Minibinder variants against a Coriobacteriales Tat pathway signal sequence domain protein

A surface that mixes charged, polar and greasy side chains poses a chemical problem: a binder has to cover the nonpolar parts without stranding polar groups away from water. The site on this Tat pathway signal sequence domain protein from Coriobacteriales was such a surface, and the binder set against it was a helical protein of 66 residues. Every structure described here, like every gain, loss or lack of effect, was computed rather than measured.

Target sequence: MGNLTRRNFVLGSLGVASMFGLAACGGNATTESQELSQEEMLEQAEELDLEAFHEMDSENEAKAKQEYDGKIFRCTAIIGDINPTYVRVGQVILGQFCNTLCVELSEDELASLSKEQEITVCGKFQYVQVESRLVDAFIVE

Starting binder: SIEEEVEALSEEELIDVIEEINEDQGILRKRIAEAEEEGNEEDVAYYISELRESLNKKLDYLAIKQ

This is the structural model for those sequences.
Amino acid sequence: MGNLTRRNFVLGSLGVASMFGLAACGGNATTESQELSQEEMLEQAEELDLEAFHEMDSENEAKAKQEYDGKIFRCTAIIGDINPTYVRVGQVILGQFCNTLCVELSEDELASLSKEQEITVCGKFQYVQVESRLVDAFIVE
Amino acid sequence: SIEEEVEALSEEELIDVIEEINEDQGILRKRIAEAEEEGNEEDVAYYISELRESLNKKLDYLAIKQ
């Protein structure tokens, strides 16, 4: 029992759930979320409507999570707070910065940003109560 | 009700209220970051809950005046 289970874990975990992914990817990645190149992420990306997301999130957080979490999005927004590991972007409505999203970017990318400028980013949506974010993200262009 | 509160505000008064909300959110975000660095998960949860209420209020105010 123990020997068979351990052997199955080694071969099975690589061979079962990941077999098509690993075999098809040929050593690209150990997980599906890390198989995608930036070009592939852009091809899959849906357009993220920040106003629509935040409207849904304010009415029903479970629905917002179900509709958005884990999907790949492209988002054009205004740069707000720039931090060492992420940038908060959002919209300006009636002169107010709102409908925000945190975007995790590399240190070099973050250092290139200027507050109040427009940016387009692409990343994987990670639903977090109140402060959802894009992870594995990068600046488009 | 929040609709009655917003409708009673002039545009200038609404902007002032929203700017106060923005300042409070800035403080909350700093508190969250500090609590995260300290590993204080209880404070993180507390400040996130406060931030949610603040963000929902801001969204309601903006939606009513749009």

Each step mutated the template, meaning the best design up to that point. Mutations always refer to the binder, and target residues are identified as such.

Step 1 made R29K in helix 2 and L62I in helix 3. The starting binder could not be placed reliably on the target, so neither old residue had assignable contacts. The variant was predicted to bind worse. Its placement was also uncertain, leaving the loss unexplained.

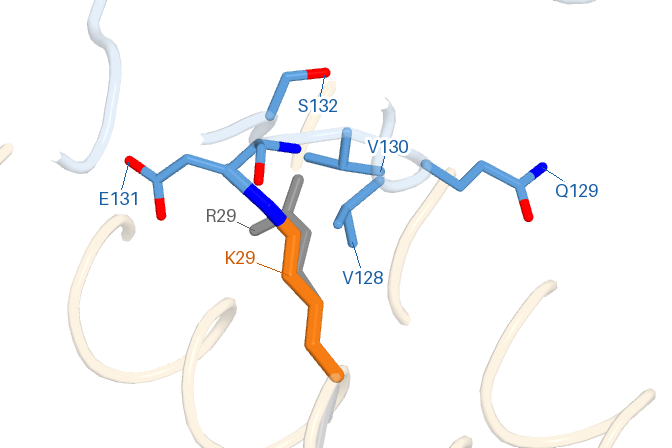
R29K near target V128 to S132, with the old binder laid onto the new pose, the old side chain gray, the new one orange and target residues blue. Dashes in these pictures mark polar contacts in a single prediction; only those that persist from model to model count as bonds in the text.

Step 2 paired N22L in helix 2 with R52K in helix 3, again with no known contacts to start from. Under these mutations, predicted affinity went down. No dependable complex emerged to show why, and the starting binder remained the template.

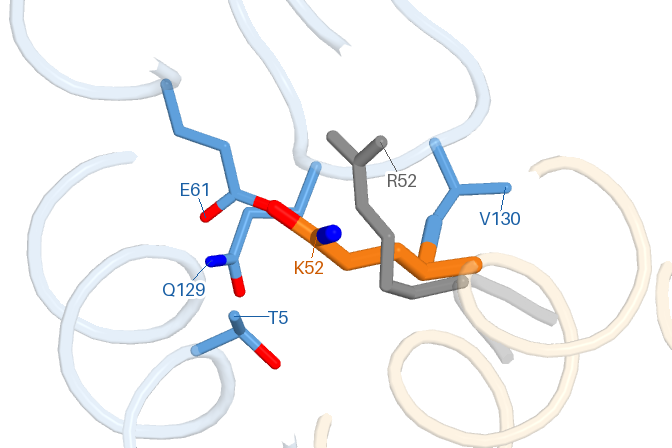
R52K near target T5, E61, Q129 and V130, with the old binder laid onto the new pose.

Step 3 combined R52K with A63K, both in helix 3 of the still unplaced binder. The model suggested that the pair left affinity higher than before, and this variant became the template. K52 lay against target E61 and V130 and formed a salt bridge with E61, while K63 formed one with target E55. Both lysines plausibly suited this acidic stretch, but neither mutation was tested alone.

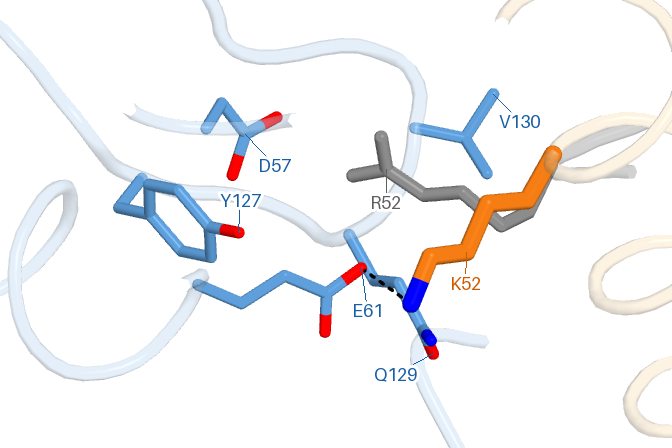
R52K among target D57, E61, Y127, Q129 and V130.

Step 4 made R29W. The arginine had formed a salt bridge with target E131 while resting against the like-charged target R88. The change did not appreciably alter predicted affinity and was not kept. W29 leaned on target V130 and E131, and binder N56 met target S58, but binder I48 and K52 lost their contact with V130. New packing and relief from repulsion may have roughly offset the lost interactions.

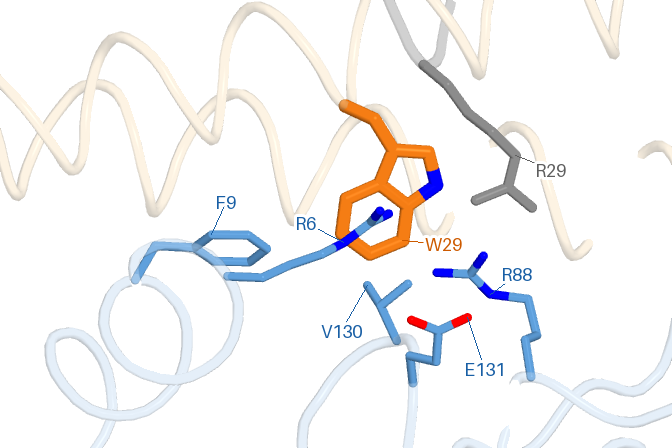
R29W with target R6, F9, R88, V130 and E131.

Step 5 joined I18Q with K52G. I18, in helix 2, had rested on target Q96, and K52 had engaged target E61 and V130. Modeling suggested that the pair greatly loosened binding relative to the template. The binder no longer had a trustworthy placement. Glutamine made a nonpolar contact position polar, while glycine removed a charge and tends to destabilize helices, so either could have contributed.

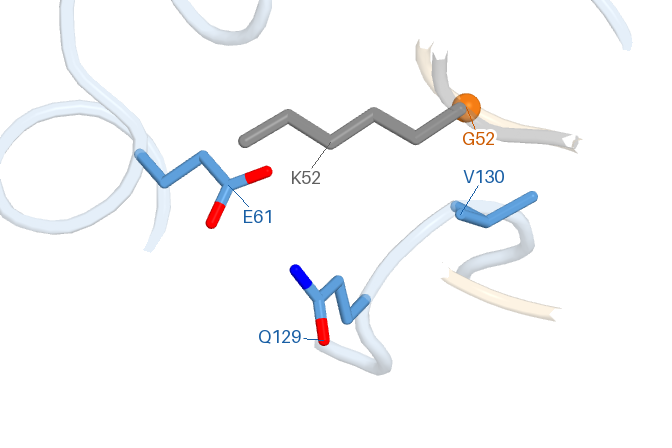
K52G near target E61, Q129 and V130, with the variant laid onto the earlier pose.

Step 6 made E36R at a helix 2 position with no consistent target contact. The variant was predicted to bind about the same, and the template stood. R36 formed a salt bridge with target E131 but also approached target R133, so attraction and repulsion may have canceled.

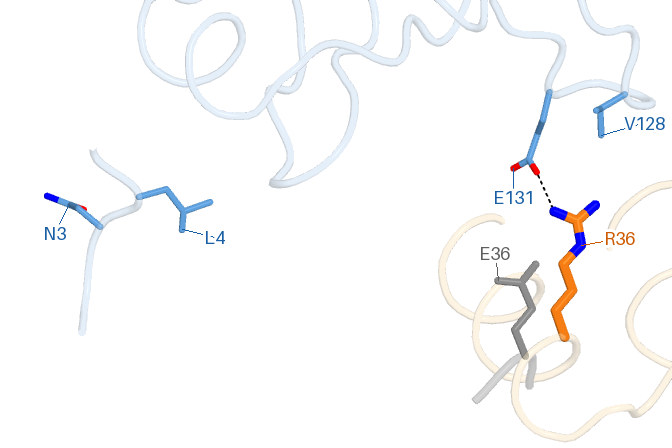
E36R with target N3, L4, V128 and E131.

Step 7 put I48M and L62P into helix 3. I48 had touched target Q129 and V130, and L62 had nestled against target L94, Q96 and C98. Under these mutations, computed affinity fell sharply, and the binding geometry became uncertain. Proline interrupts helical hydrogen bonding and was the likelier culprit, although its effect was not separated from that of the methionine.

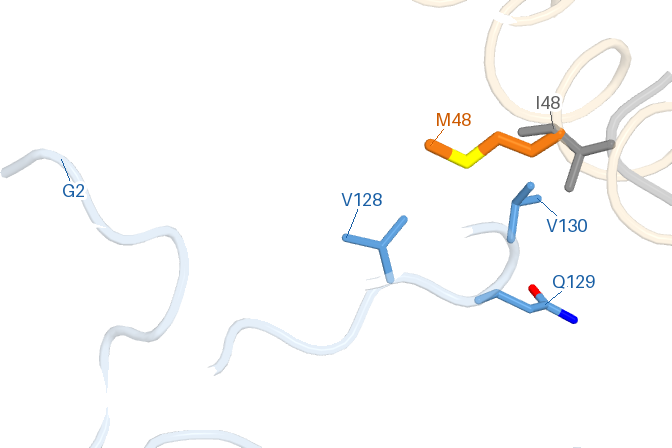
I48M beside target G2, V128, Q129 and V130.

Step 8 made I18H alone, replacing the isoleucine that lay on target Q96. The model suggested that this left affinity far lower than before. No reliable contacts could be read. A compact nonpolar side chain probably mattered here, an inference also consistent with the variant that carried I18Q.

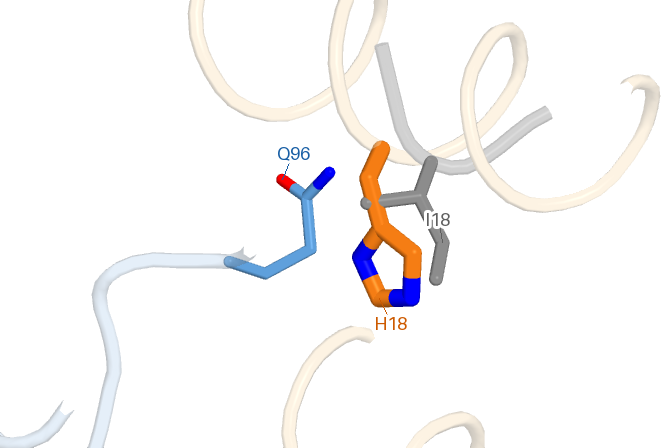
I18H beside target Q96.

Step 9 made K52A, shortening the lysine that had paired with target E61 and touched target V130. The change decreased predicted affinity. The binder shifted, and A52 only grazed V130. Since alanine suits a helix well, the loss pointed to the missing reach and charge of the lysine.

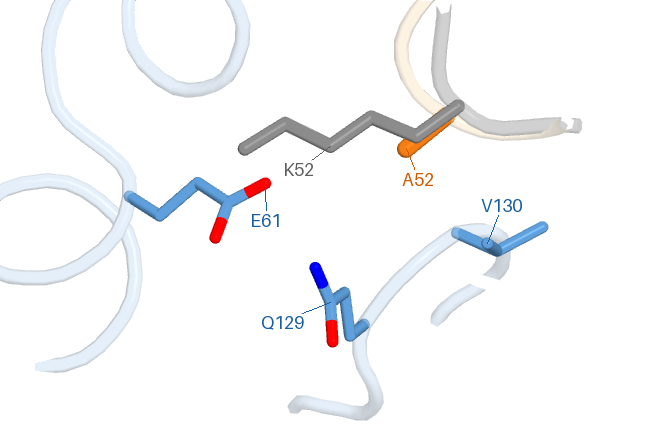
K52A with target E61, Q129 and V130.

Step 10 made I48E, where isoleucine had lain against target Q129 and V130. The modeled complex suggested that this tightened binding greatly, and the variant became the template. E48 kept contact with V130. One helical turn away, binder K52 gave up its salt bridge to target E61, settled against Q129 and hydrogen bonded to that residue's backbone. The glutamate may have helped indirectly by repositioning the lysine, since it gained no target partner of its own.

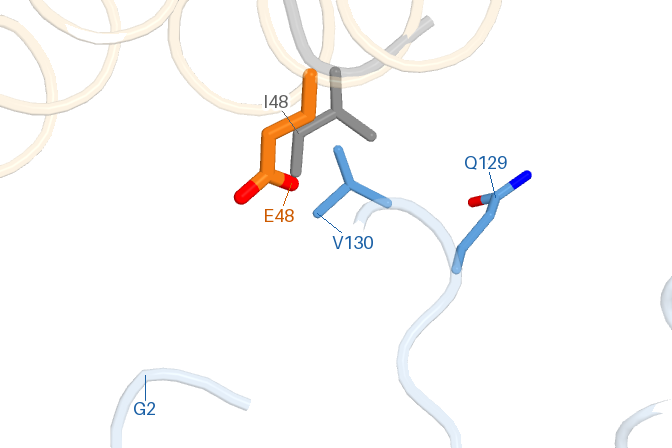
I48E beside target G2, Q129 and V130.

Step 11 made Q66F at the binder's C-terminal residue, which had touched target I93. The variant was predicted to bind worse. F66 reached both I93 and target L94, so the contacts did not explain the decline. Extra hydrophobic contact was no guarantee of a benefit.

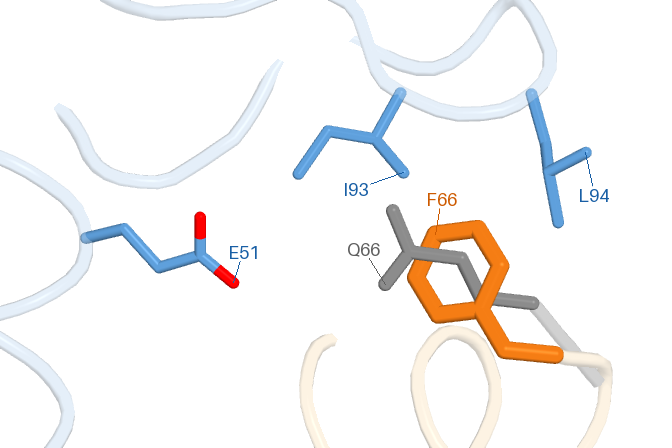
Q66F with target E51, I93 and L94.

Step 12 combined R29K with N56T. R29 had paired with target E131 close to target R88, and N56, in helix 3, had only brushed target S58. Under these mutations, expected affinity dropped steeply. The binder adopted a different pose, in which K29 had no lasting contact and T56 hydrogen bonded to target Q96. Lysine may have been too short to preserve the salt bridge, but the threonine could also have driven the rearrangement.

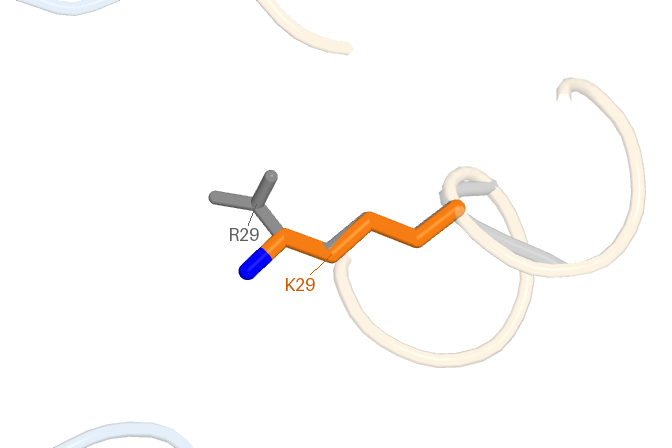
R29K with the old binder laid onto the new pose and no target residue close enough to draw.

Step 13 made R29Q and E37I in helix 2. R29 had held its salt bridge to target E131, whereas E37 had no regular target partner. The model suggested that the pair left affinity much lower than before. Neither new residue made a steady contact, and the binder shifted, with K52 regaining target E61 and N56 meeting target S58. Losing the E131 bridge was a plausible cause, though it was not isolated.

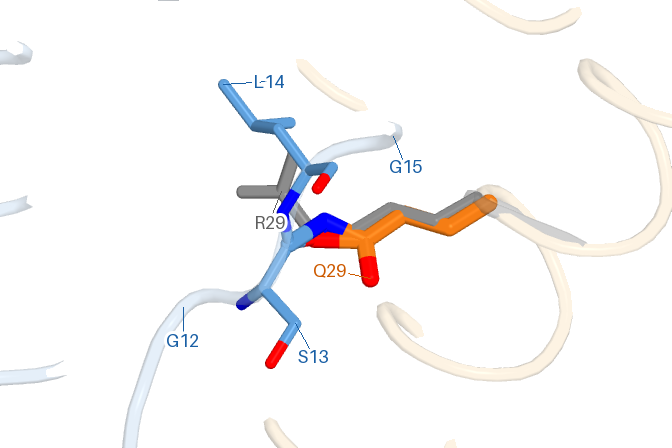
R29Q near target G12, S13, L14 and G15, with the old binder laid onto the new pose.

Step 14 paired N22Y with K52R. N22 had hydrogen bonded to target Q96. In this template, K52 had formed a salt bridge with target D57, bonded to the backbone of target Q129 and lain along target Q129 and V130. The changes greatly decreased predicted affinity, and the complex could not be modeled with confidence. Either larger side chain might have disrupted closely fitted polar contacts.

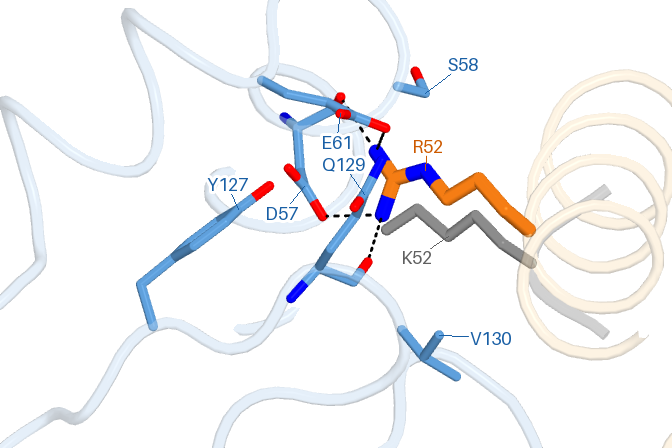
K52R among target D57, S58, E61, Y127, Q129 and V130.

Step 15 made L14F in helix 2, where the leucine had no persistent contact with the target. The modeled complex suggested that this tightened binding, and the mutation was carried into the template. F14 made no steady target contact either, so the interface offered no explanation. Better packing within the binder was one possibility.

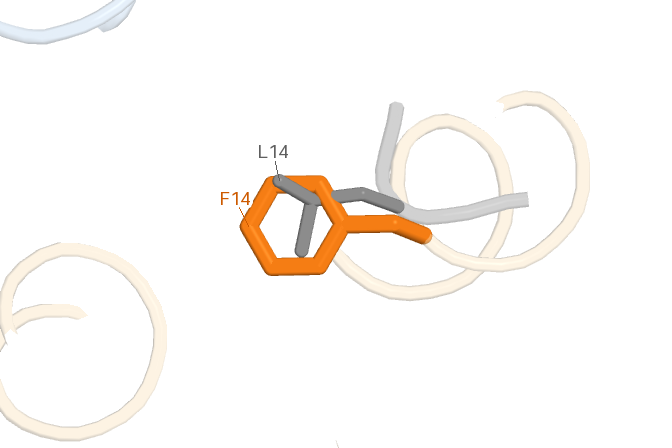
L14F, with no target residue close enough to draw.

Step 16 combined E48S with L62F. E48 had touched target V130, and L62 had fitted against target L94, Q96 and C98. The variant was predicted to bind far worse. S48 still met V130, but F62 traded C98 for target I93 as the binder shifted. Binder L59 lost target C98 and binder Q66 lost target I93, while binder R29 and L55 gained packing against target R88 and V130, respectively. The ring may have been too bulky for the leucine's place, and losing the helpful glutamate may have added to the cost.

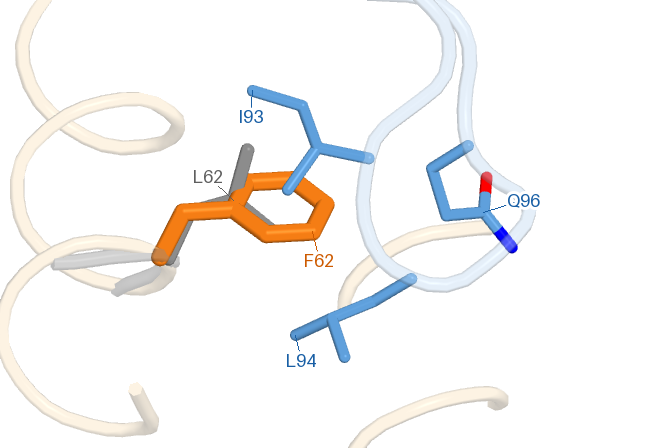
L62F near target I93, L94 and Q96, with the old binder laid onto the new pose.

Step 17 made R29H alone, replacing the arginine that paired with target E131 near target R88. Under R29H, predicted affinity went down substantially. H29 made only glancing contact with either residue. Histidine, shorter and mostly neutral, probably supplied neither the arginine's salt bridge nor the broad packing that tryptophan had offered in an earlier template.

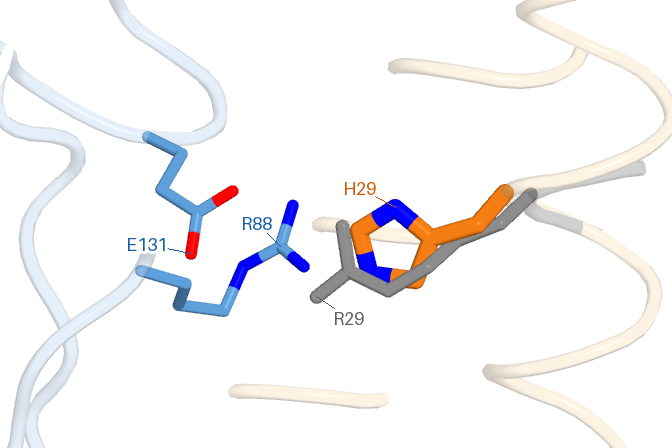
R29H with target R88 and E131.

The best design was the template from step 15, which carried L14F, I48E, R52K and A63K. It was predicted to bind far better than the starting binder, and its interface was modeled with confidence.

Final binder: SIEEEVEALSEEEFIDVIEEINEDQGILRKRIAEAEEEGNEEDVAYYESELKESLNKKLDYLKIKQ

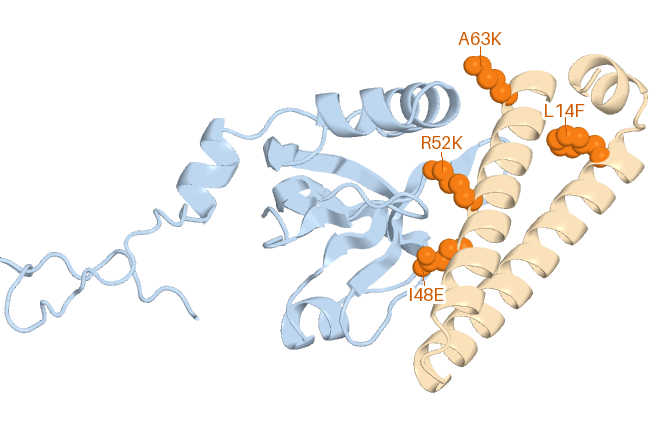
The whole final complex, with the target pale blue, the binder pale orange and the side chains that differ from the start as orange spheres.

The predictions favored a binder whose helix 3 carried most of the interface, offering lysines to the target's acids and hydrocarbon to its nonpolar patches. K52 reached target D57 and the backbone of target Q129, K63 paired with target E55, and K58 hydrogen bonded to the backbone of target F97. Glutamate was strongly preferred to isoleucine at binder position 48, where it joined binder L51 against target V130. L59 covered target H54 and C98, L62 covered target L94, Q96 and C98, and binder K65 and Q66 rested on target L94 and I93, respectively. The roles of binder positions 51, 58, 59 and 65 came from modeled contacts alone.

On helix 2, the predictions favored nonpolar I18 and hydrogen-bonding N22 against target Q96, phenylalanine at position 14, and a side chain at 29 able to reach target E131. Arginine filled that role, and tryptophan did about as well in the one template where it was tried. Single mutations argued against histidine at binder positions 18 or 29, alanine at 52 and phenylalanine at 66. With less certainty, paired mutations argued against replacing N22 or L62, putting lysine or glutamine at 29, or introducing glycine or proline into helix 3.